# Fitting a nanobody to a DUF3168 protein

The nanobody in this exercise covers a largely loop-built surface on a DUF3168 domain-containing protein from Lactobacillaceae. The patch mixes exposed backbone with aromatic and aliphatic side chains, and helices border it. All structures and outcomes here come from modelling, so they are plausible predictions that no experiment has checked.

Target sequence: MKTPDQELFDFFYKASLDLGYSTYDHLEMDDIPYPFVVVSDTQIVQDPNKTAIAANVSVTIDVWGNQKQRQTVSKMLNSLLQAARKLDTTTSYQWAIRNQASSPRIIGDTSTGSFLFHGILDVEMKLI

Starting nanobody: EVQLVESGGGLVQAGGSLRLSCVASGIGANVDNMAWYRQPPGNERDWVATIYRTGITYADSVKGRFTVSRDNAKNTLYLQMNSLEPEDTATYYCWDNDKKIWGQGTLVTVSS

A model of the two together, with the target as the first chain:
């Protein structure tokens, strides 16, 4: 039986692939052609005002595009957000999205020496 | 030791159609997780389409005109290009998302 964070990671990794996106869990090389998706490790986040049973799980999804692909990155983020909004159950767990804690943004990035669009989607899901 | 070889490029008039092939060969070759890119003369490579199993997504500039398909028995990826426009002129490359390798490219020229 997989942990909640592993099932959530697996859901988003598969959802991204099924949408037809180049999808990775980490980057081994610099020359991956744009656009692509990176699904990062998940994190269990306990609600400080509730018992340990009321756990939240977050995942960060990164979408990268070159200077011509801002609209493509935006569409990819929205599609992944819609997949999160439709998630009801995984194999072992039931989920509800926390919409106010789940939003996409796009920033410019020059850290690699070329201008890139970096789409960031932080999704937080409540275990039911 | 997987290699990708594109073919089917050539000269075509605007409004015409062309079908490109990308054959994957070598031990472990498959066309499960692939993409098409194109490089217009004097420009950077542009994304065209990505396919994973049955999931396919297209760049907006080609949606409705181009169709990706494959034949797993032949380890071959296809790009059917319809309603070609002069701005579709480019060298077309296939990319294997898993093995992180490029093909050599095939030139498509669309005349007005």

Numbering is sequential along each chain, without an antibody scheme. Initially, the nanobody's framework residues Tyr37, Trp47 and Trp102 meet the target's Pro33–Pro35 loop, while its Asp46 and Asp60 form salt bridges with target Lys68 and Lys75. The binding loop CDR2 faces target Leu17–Tyr21, and CDR3 reaches target residues between Ser22 and Pro33.

Each mutant changes the nanobody and is compared with the working design, the best so far. Only improvements carry forward.

## Mutant 1

Problem: What does p.Tyr52Ile do in CDR2?

Solution: Predicted affinity increases greatly, and this becomes the working design. Tyrosine rests only against target Leu17, whereas isoleucine also meets Gly20 and Tyr21. Binder Thr57 gains a hydrogen bond to the Gly20 backbone, although binder Trp47 and Thr50 lose packing against target Thr72 and Gly20, respectively. A compact, branched side chain probably lets CDR2 settle closer.

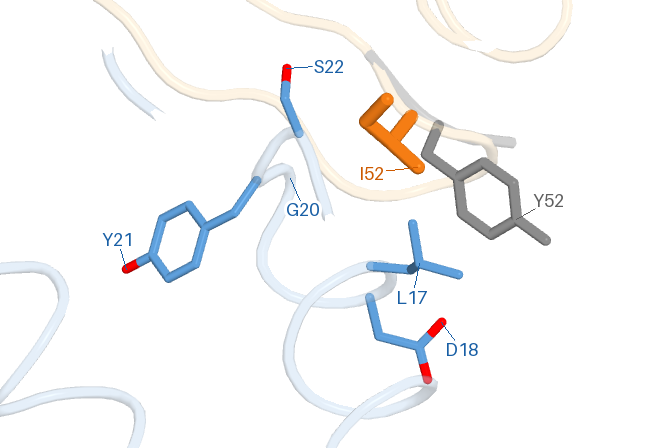
The p.Tyr52Ile change near target Leu17, Gly20 and Tyr21, with the old side chain gray, the new one orange and target residues blue. Each close-up shows one of several predicted models, with close polar atoms joined by dashes; the discussion ignores those that don't recur across predictions.

## Mutant 2

Problem: How does p.Arg53Lys, also in CDR2, affect binding?

Solution: It is predicted to impair binding severely. Arg53 has no consistent contact with the target, yet the lysine mutant cannot be placed reliably. The positive charge is retained, and the contacts do not explain the loss.

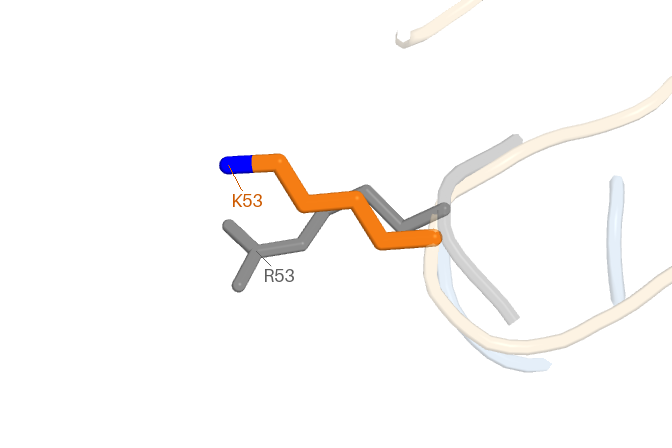
The p.Arg53Lys change overlaid on the earlier pose, with no target residue near enough to draw.

## Mutant 3

Problem: What follows from p.Gly55Tyr in CDR2?

Solution: The modelled interaction gets weaker. Glycine only grazes target Leu17–Gly20, while tyrosine leans on Asp18, and binder Asn97 adds a backbone hydrogen bond to target Tyr24. Despite these gains, the ring may be too bulky for a loop lying so near the target.

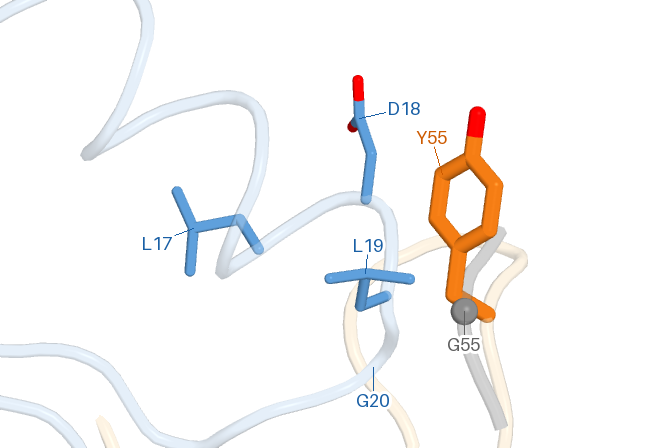
The p.Gly55Tyr change beside target Leu17–Gly20.

## Mutant 4

Problem: What happens when p.Gly55Arg in CDR2 joins p.Asn97Lys in CDR3?

Solution: Predicted affinity decreases sharply, and the model finds no dependable binding arrangement. Arginine may crowd target Leu17–Gly20, and lysine removes the amide that hydrogen-bonds to target Ser22 and Tyr24. Either change could be responsible.

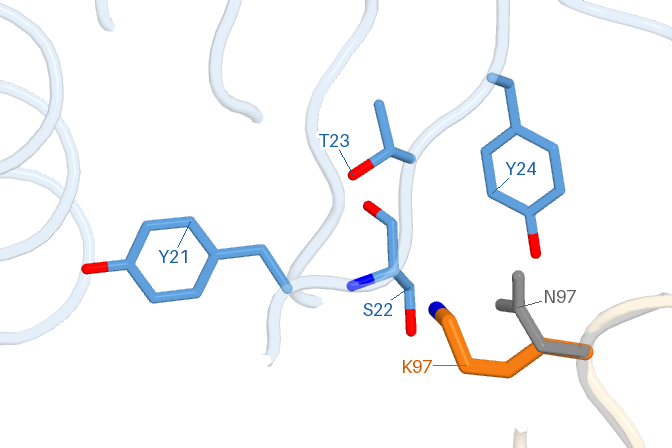
The p.Asn97Lys change overlaid on the earlier pose, near target Ser22 and Tyr24.

## Mutant 5

Problem: How does the design respond to p.Ile52Asp?

Solution: The modelled interaction gets much weaker, leaving the nanobody's position uncertain. Isoleucine nestles against target Leu17, Gly20 and Tyr21. Aspartate would probably have to shed water there without a positive partner to compensate.

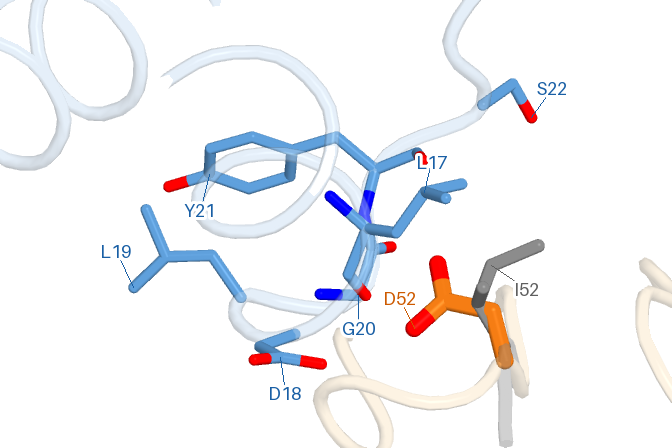
The p.Ile52Asp change overlaid on the earlier pose, near target Leu17, Gly20 and Tyr21.

## Mutant 6

Problem: What is the effect of p.Ile52Phe?

Solution: This change is predicted to impair binding greatly, and no convincing complex emerges. Phenylalanine is hydrophobic like isoleucine, but its ring may fit poorly among target Leu17, Gly20 and Tyr21. The original tyrosine also trails isoleucine, suggesting that shape matters here.

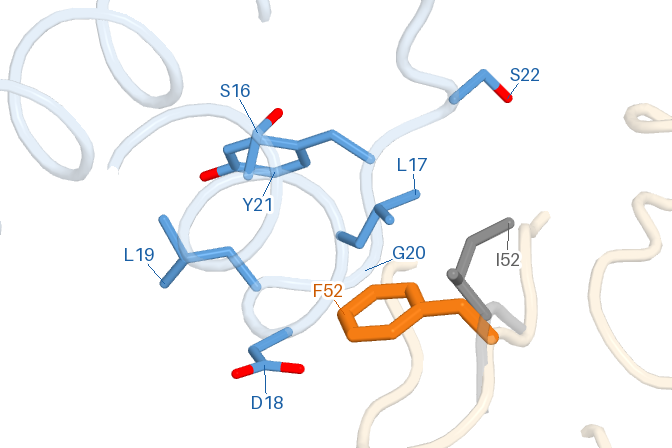
The p.Ile52Phe change overlaid on the earlier pose, beside target Ser16–Ser22.

## Mutant 7

Problem: What does p.Thr50Lys do in CDR2?

Solution: Predicted affinity decreases steeply. Threonine brushes target Gly20 and Ser22, whereas the lysine mutant has no reliable placement. Light contact need not mean spare room, and a long, charged chain may be hard to accommodate.

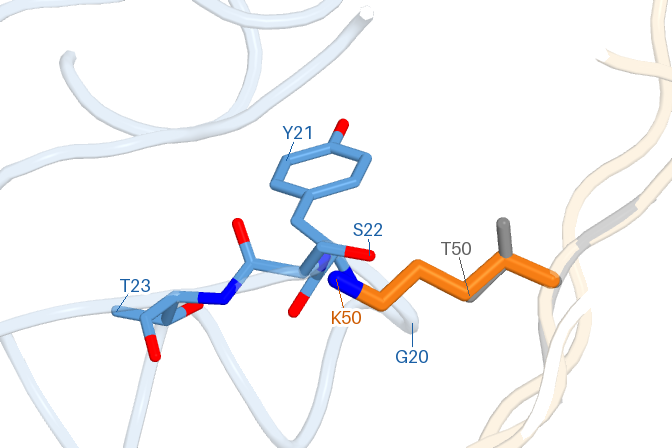
The p.Thr50Lys change overlaid on the earlier pose, near target Gly20–Thr23.

## Mutant 8

Problem: How do p.Thr50Pro and p.Ile56Leu act together in CDR2?

Solution: The pair is predicted to impair binding severely, leaving the complex ill-defined. The original residues only skim the target, Thr50 at Gly20 and Ser22, and Ile56 at Leu19 and Gly20. Proline could distort the binder's backbone, but its effect cannot be separated from leucine's.

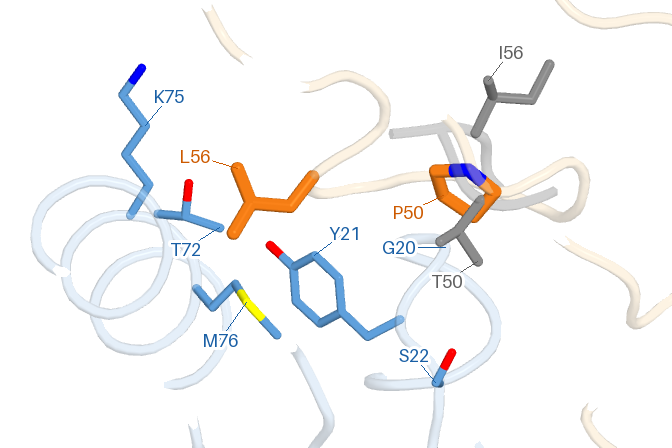
The p.Thr50Pro and p.Ile56Leu changes overlaid on the earlier pose, with target Gly20–Ser22, Thr72, Lys75 and Met76.

## Mutant 9

Problem: What comes of p.Asn97Gln in CDR3?

Solution: Predicted affinity is essentially unchanged, so Asn97 stays. Both residues lie against target Ser22 and Tyr24, but glutamine trades asparagine's hydrogen bonds with them for bonding to the Thr23 backbone. The longer amide apparently finds a comparable arrangement.

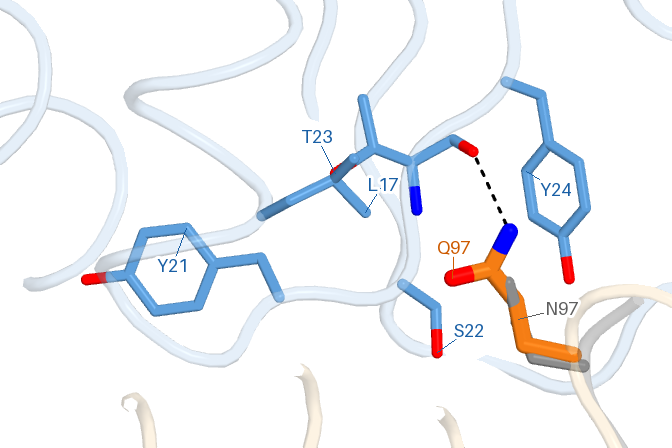
The p.Asn97Gln change beside target Ser22, Thr23 and Tyr24.

## Mutant 10

Problem: How does p.Ile56Arg fare in CDR2?

Solution: The modelled interaction gets weaker. Isoleucine lightly touches target Leu19 and Gly20, while arginine finds no lasting partner. Losing that modest contact may contribute, though it is an incomplete explanation.

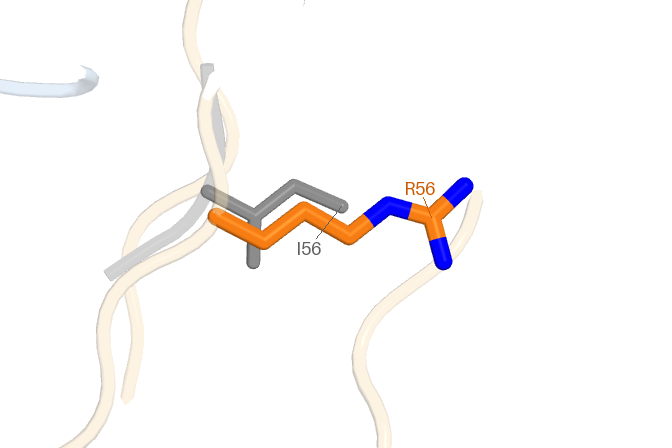
The p.Ile56Arg change, with no target residue near enough to draw.

## Mutant 11

Problem: What does p.Lys100Leu do in CDR3?

Solution: It is predicted to improve binding and joins Ile52 in the working design. Lysine lies against target Tyr24 and Ile32, and leucine extends this contact to Glu28 and Met29, although binder Asn97 loses its packing against target Ser22. An uncharged aliphatic chain probably suits this largely hydrophobic patch better.

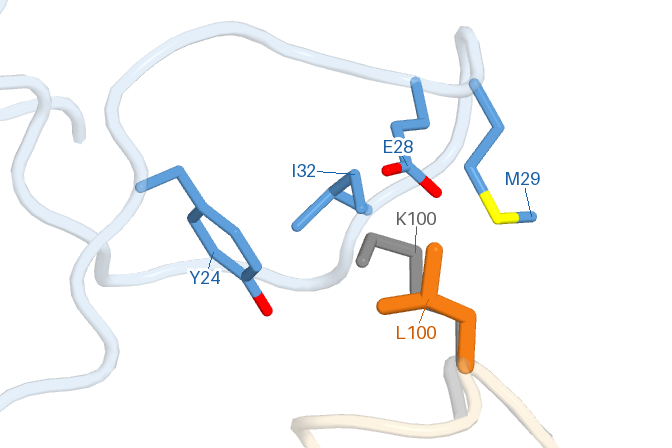
The p.Lys100Leu change among target Tyr24, Glu28, Met29 and Ile32.

## Mutant 12

Problem: What results from p.Ile52Phe in CDR2 with p.Trp95Phe in CDR3?

Solution: Predicted affinity decreases greatly. Phe95 preserves tryptophan's contact with target Pro33, but Phe52 keeps only Leu17, giving up Gly20 and Tyr21. Hydrogen bonds from binder Thr57 to target Gly20 and from binder Asn97 to target Tyr24 disappear. Binder Thr50 gains packing against Gly20, and binder Lys63 no longer sits near the like-charged target Lys75, but neither compensates. Mutant 6 suggests that Phe52 could account for the loss, leaving Phe95's effect unknown.

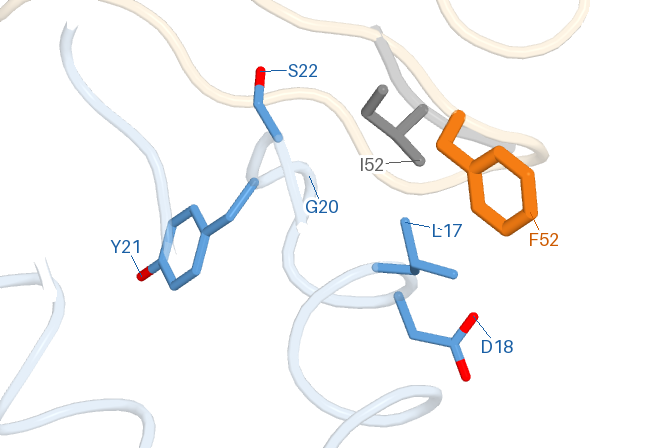
The p.Ile52Phe change near target Leu17, Gly20 and Tyr21.

## Mutant 13

Problem: What happens with p.Thr50Ile in CDR2 plus p.Asn97Ser in CDR3?

Solution: The modelled interaction gets far weaker, with no trustworthy arrangement. Isoleucine replaces a hydroxyl with hydrocarbon near target Gly20 and Ser22, while serine may be too short for asparagine's hydrogen bonds to target Ser22 and Tyr24. Neither change is tested alone.

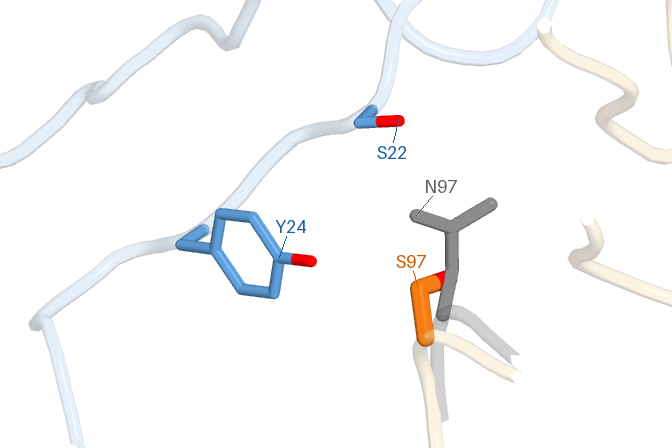
The p.Asn97Ser change overlaid on the earlier pose, near target Ser22 and Tyr24.

## Mutant 14

Problem: How does p.Leu100Phe affect the design?

Solution: It is predicted to impair binding. Phenylalanine retains leucine's contacts with target Tyr24, Met29 and Ile32 but loses Glu28. The like-charge approach of binder Lys63 to target Lys75 also disappears, without rescuing the mutant. A flat ring seems to match this patch less well than leucine.

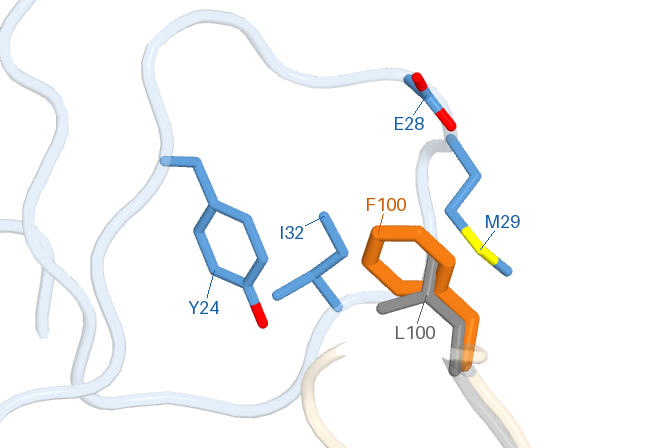
The p.Leu100Phe change among target Tyr24, Glu28, Met29 and Ile32.

## Mutant 15

Problem: What is the effect of p.Gly55Pro?

Solution: Predicted affinity decreases sharply, and the binding geometry becomes uncertain. Glycine allows backbone angles that proline cannot adopt, so the change may bend CDR2 out of its course along target Leu17–Gly20.

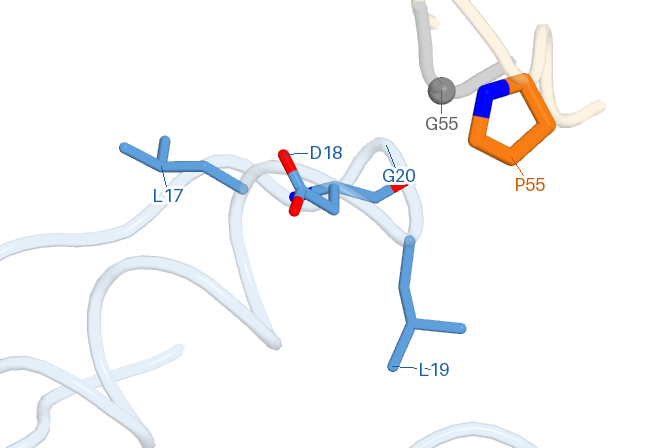
The p.Gly55Pro change beside target Leu17–Gly20.

## Mutant 16

Problem: How do p.Thr50Val and p.Gly55Arg behave together?

Solution: They are predicted to impair binding greatly, and the model cannot settle on a complex. Valine keeps threonine's shape near target Gly20 and Ser22 but lacks its hydroxyl, while arginine adds bulk beside target Leu17–Gly20. Arg55 also occurs in mutant 4, making it a suspect without isolating it.

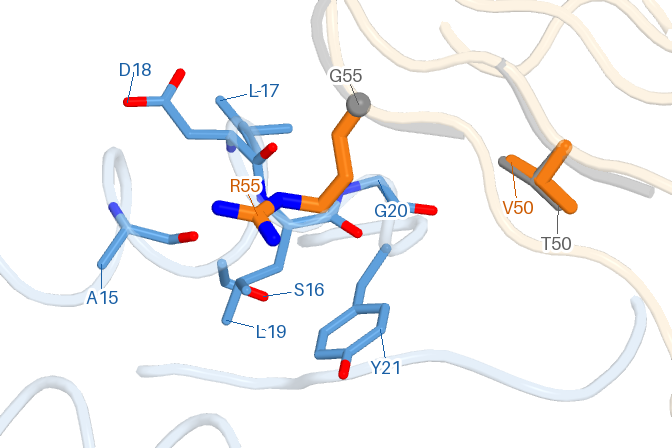
The p.Thr50Val and p.Gly55Arg changes overlaid on the earlier pose, beside target Ala15–Tyr21.

## Mutant 17

Problem: What follows from p.Ile52Thr with p.Gly55Ala?

Solution: The modelled interaction gets stronger, and both changes enter the working design. Thr52 keeps contact with target Leu17 and Gly20, gives up Tyr21 and hydrogen-bonds to the Leu17 backbone. Ala55 rests against target Asp18 and Leu19, which glycine only grazes. Binder Thr54 gains a hydrogen bond to Asp18, and binder Asn97 again packs against target Ser22. Small side chains plausibly allow a close fit, but the credit belongs to the pair.

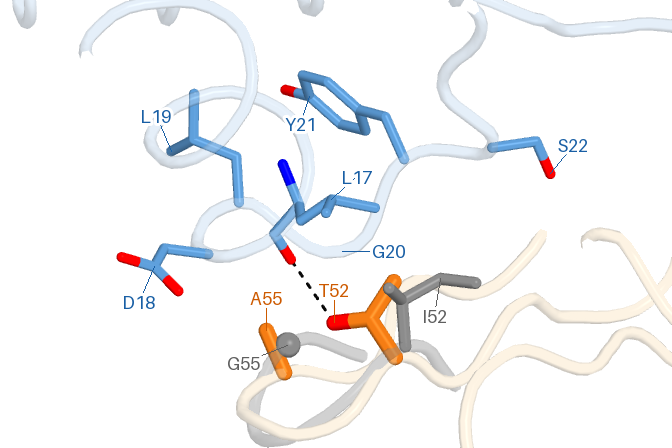
The p.Ile52Thr and p.Gly55Ala changes beside target Leu17–Ser22.

## The final design

Mutant 17 is the best overall, carrying p.Tyr52Thr, p.Gly55Ala and p.Lys100Leu. Its predicted binding is much stronger than the starting nanobody's, and its interface is modelled with confidence.

Final nanobody: EVQLVESGGGLVQAGGSLRLSCVASGIGANVDNMAWYRQPPGNERDWVATITRTAITYADSVKGRFTVSRDNAKNTLYLQMNSLEPEDTATYYCWDNDKLIWGQGTLVTVSS

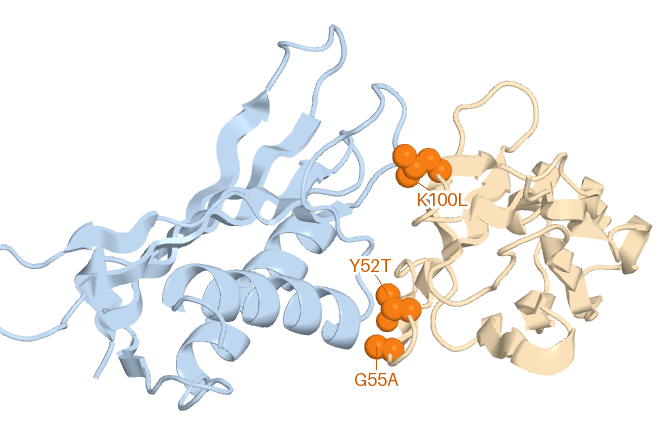
The whole final complex, with the target pale blue, the nanobody pale orange and side chains that differ from the start as orange spheres.

## What this target wants

Along target Leu17–Tyr21, the predictions favor compact CDR2 residues: a beta-branched side chain at 52, either isoleucine or, better, threonine paired with Ala55. Binder Thr54 and Thr57 supply hydrogen bonds to target Asp18 and the Gly20 backbone. In CDR3, they favor an amide at 97 facing target Ser22 and Tyr24, and leucine at 100 against target Tyr24, Glu28 and Met29.

The binder's aromatic Tyr37, Trp47, Trp95 and Trp102 cover target Pro33–Pro35, and its acidic Asp46 and Asp60 pair with target Lys68 and Lys75. These contacts persist, although none of these positions is tested alone.

The predictions argue against rings or aspartate at binder position 52, tyrosine or proline at 55, and lysine or phenylalanine at 100. They also favor keeping Thr50, Arg53 and Ile56, since every mutant that changes them fares worse, although several carry another change too.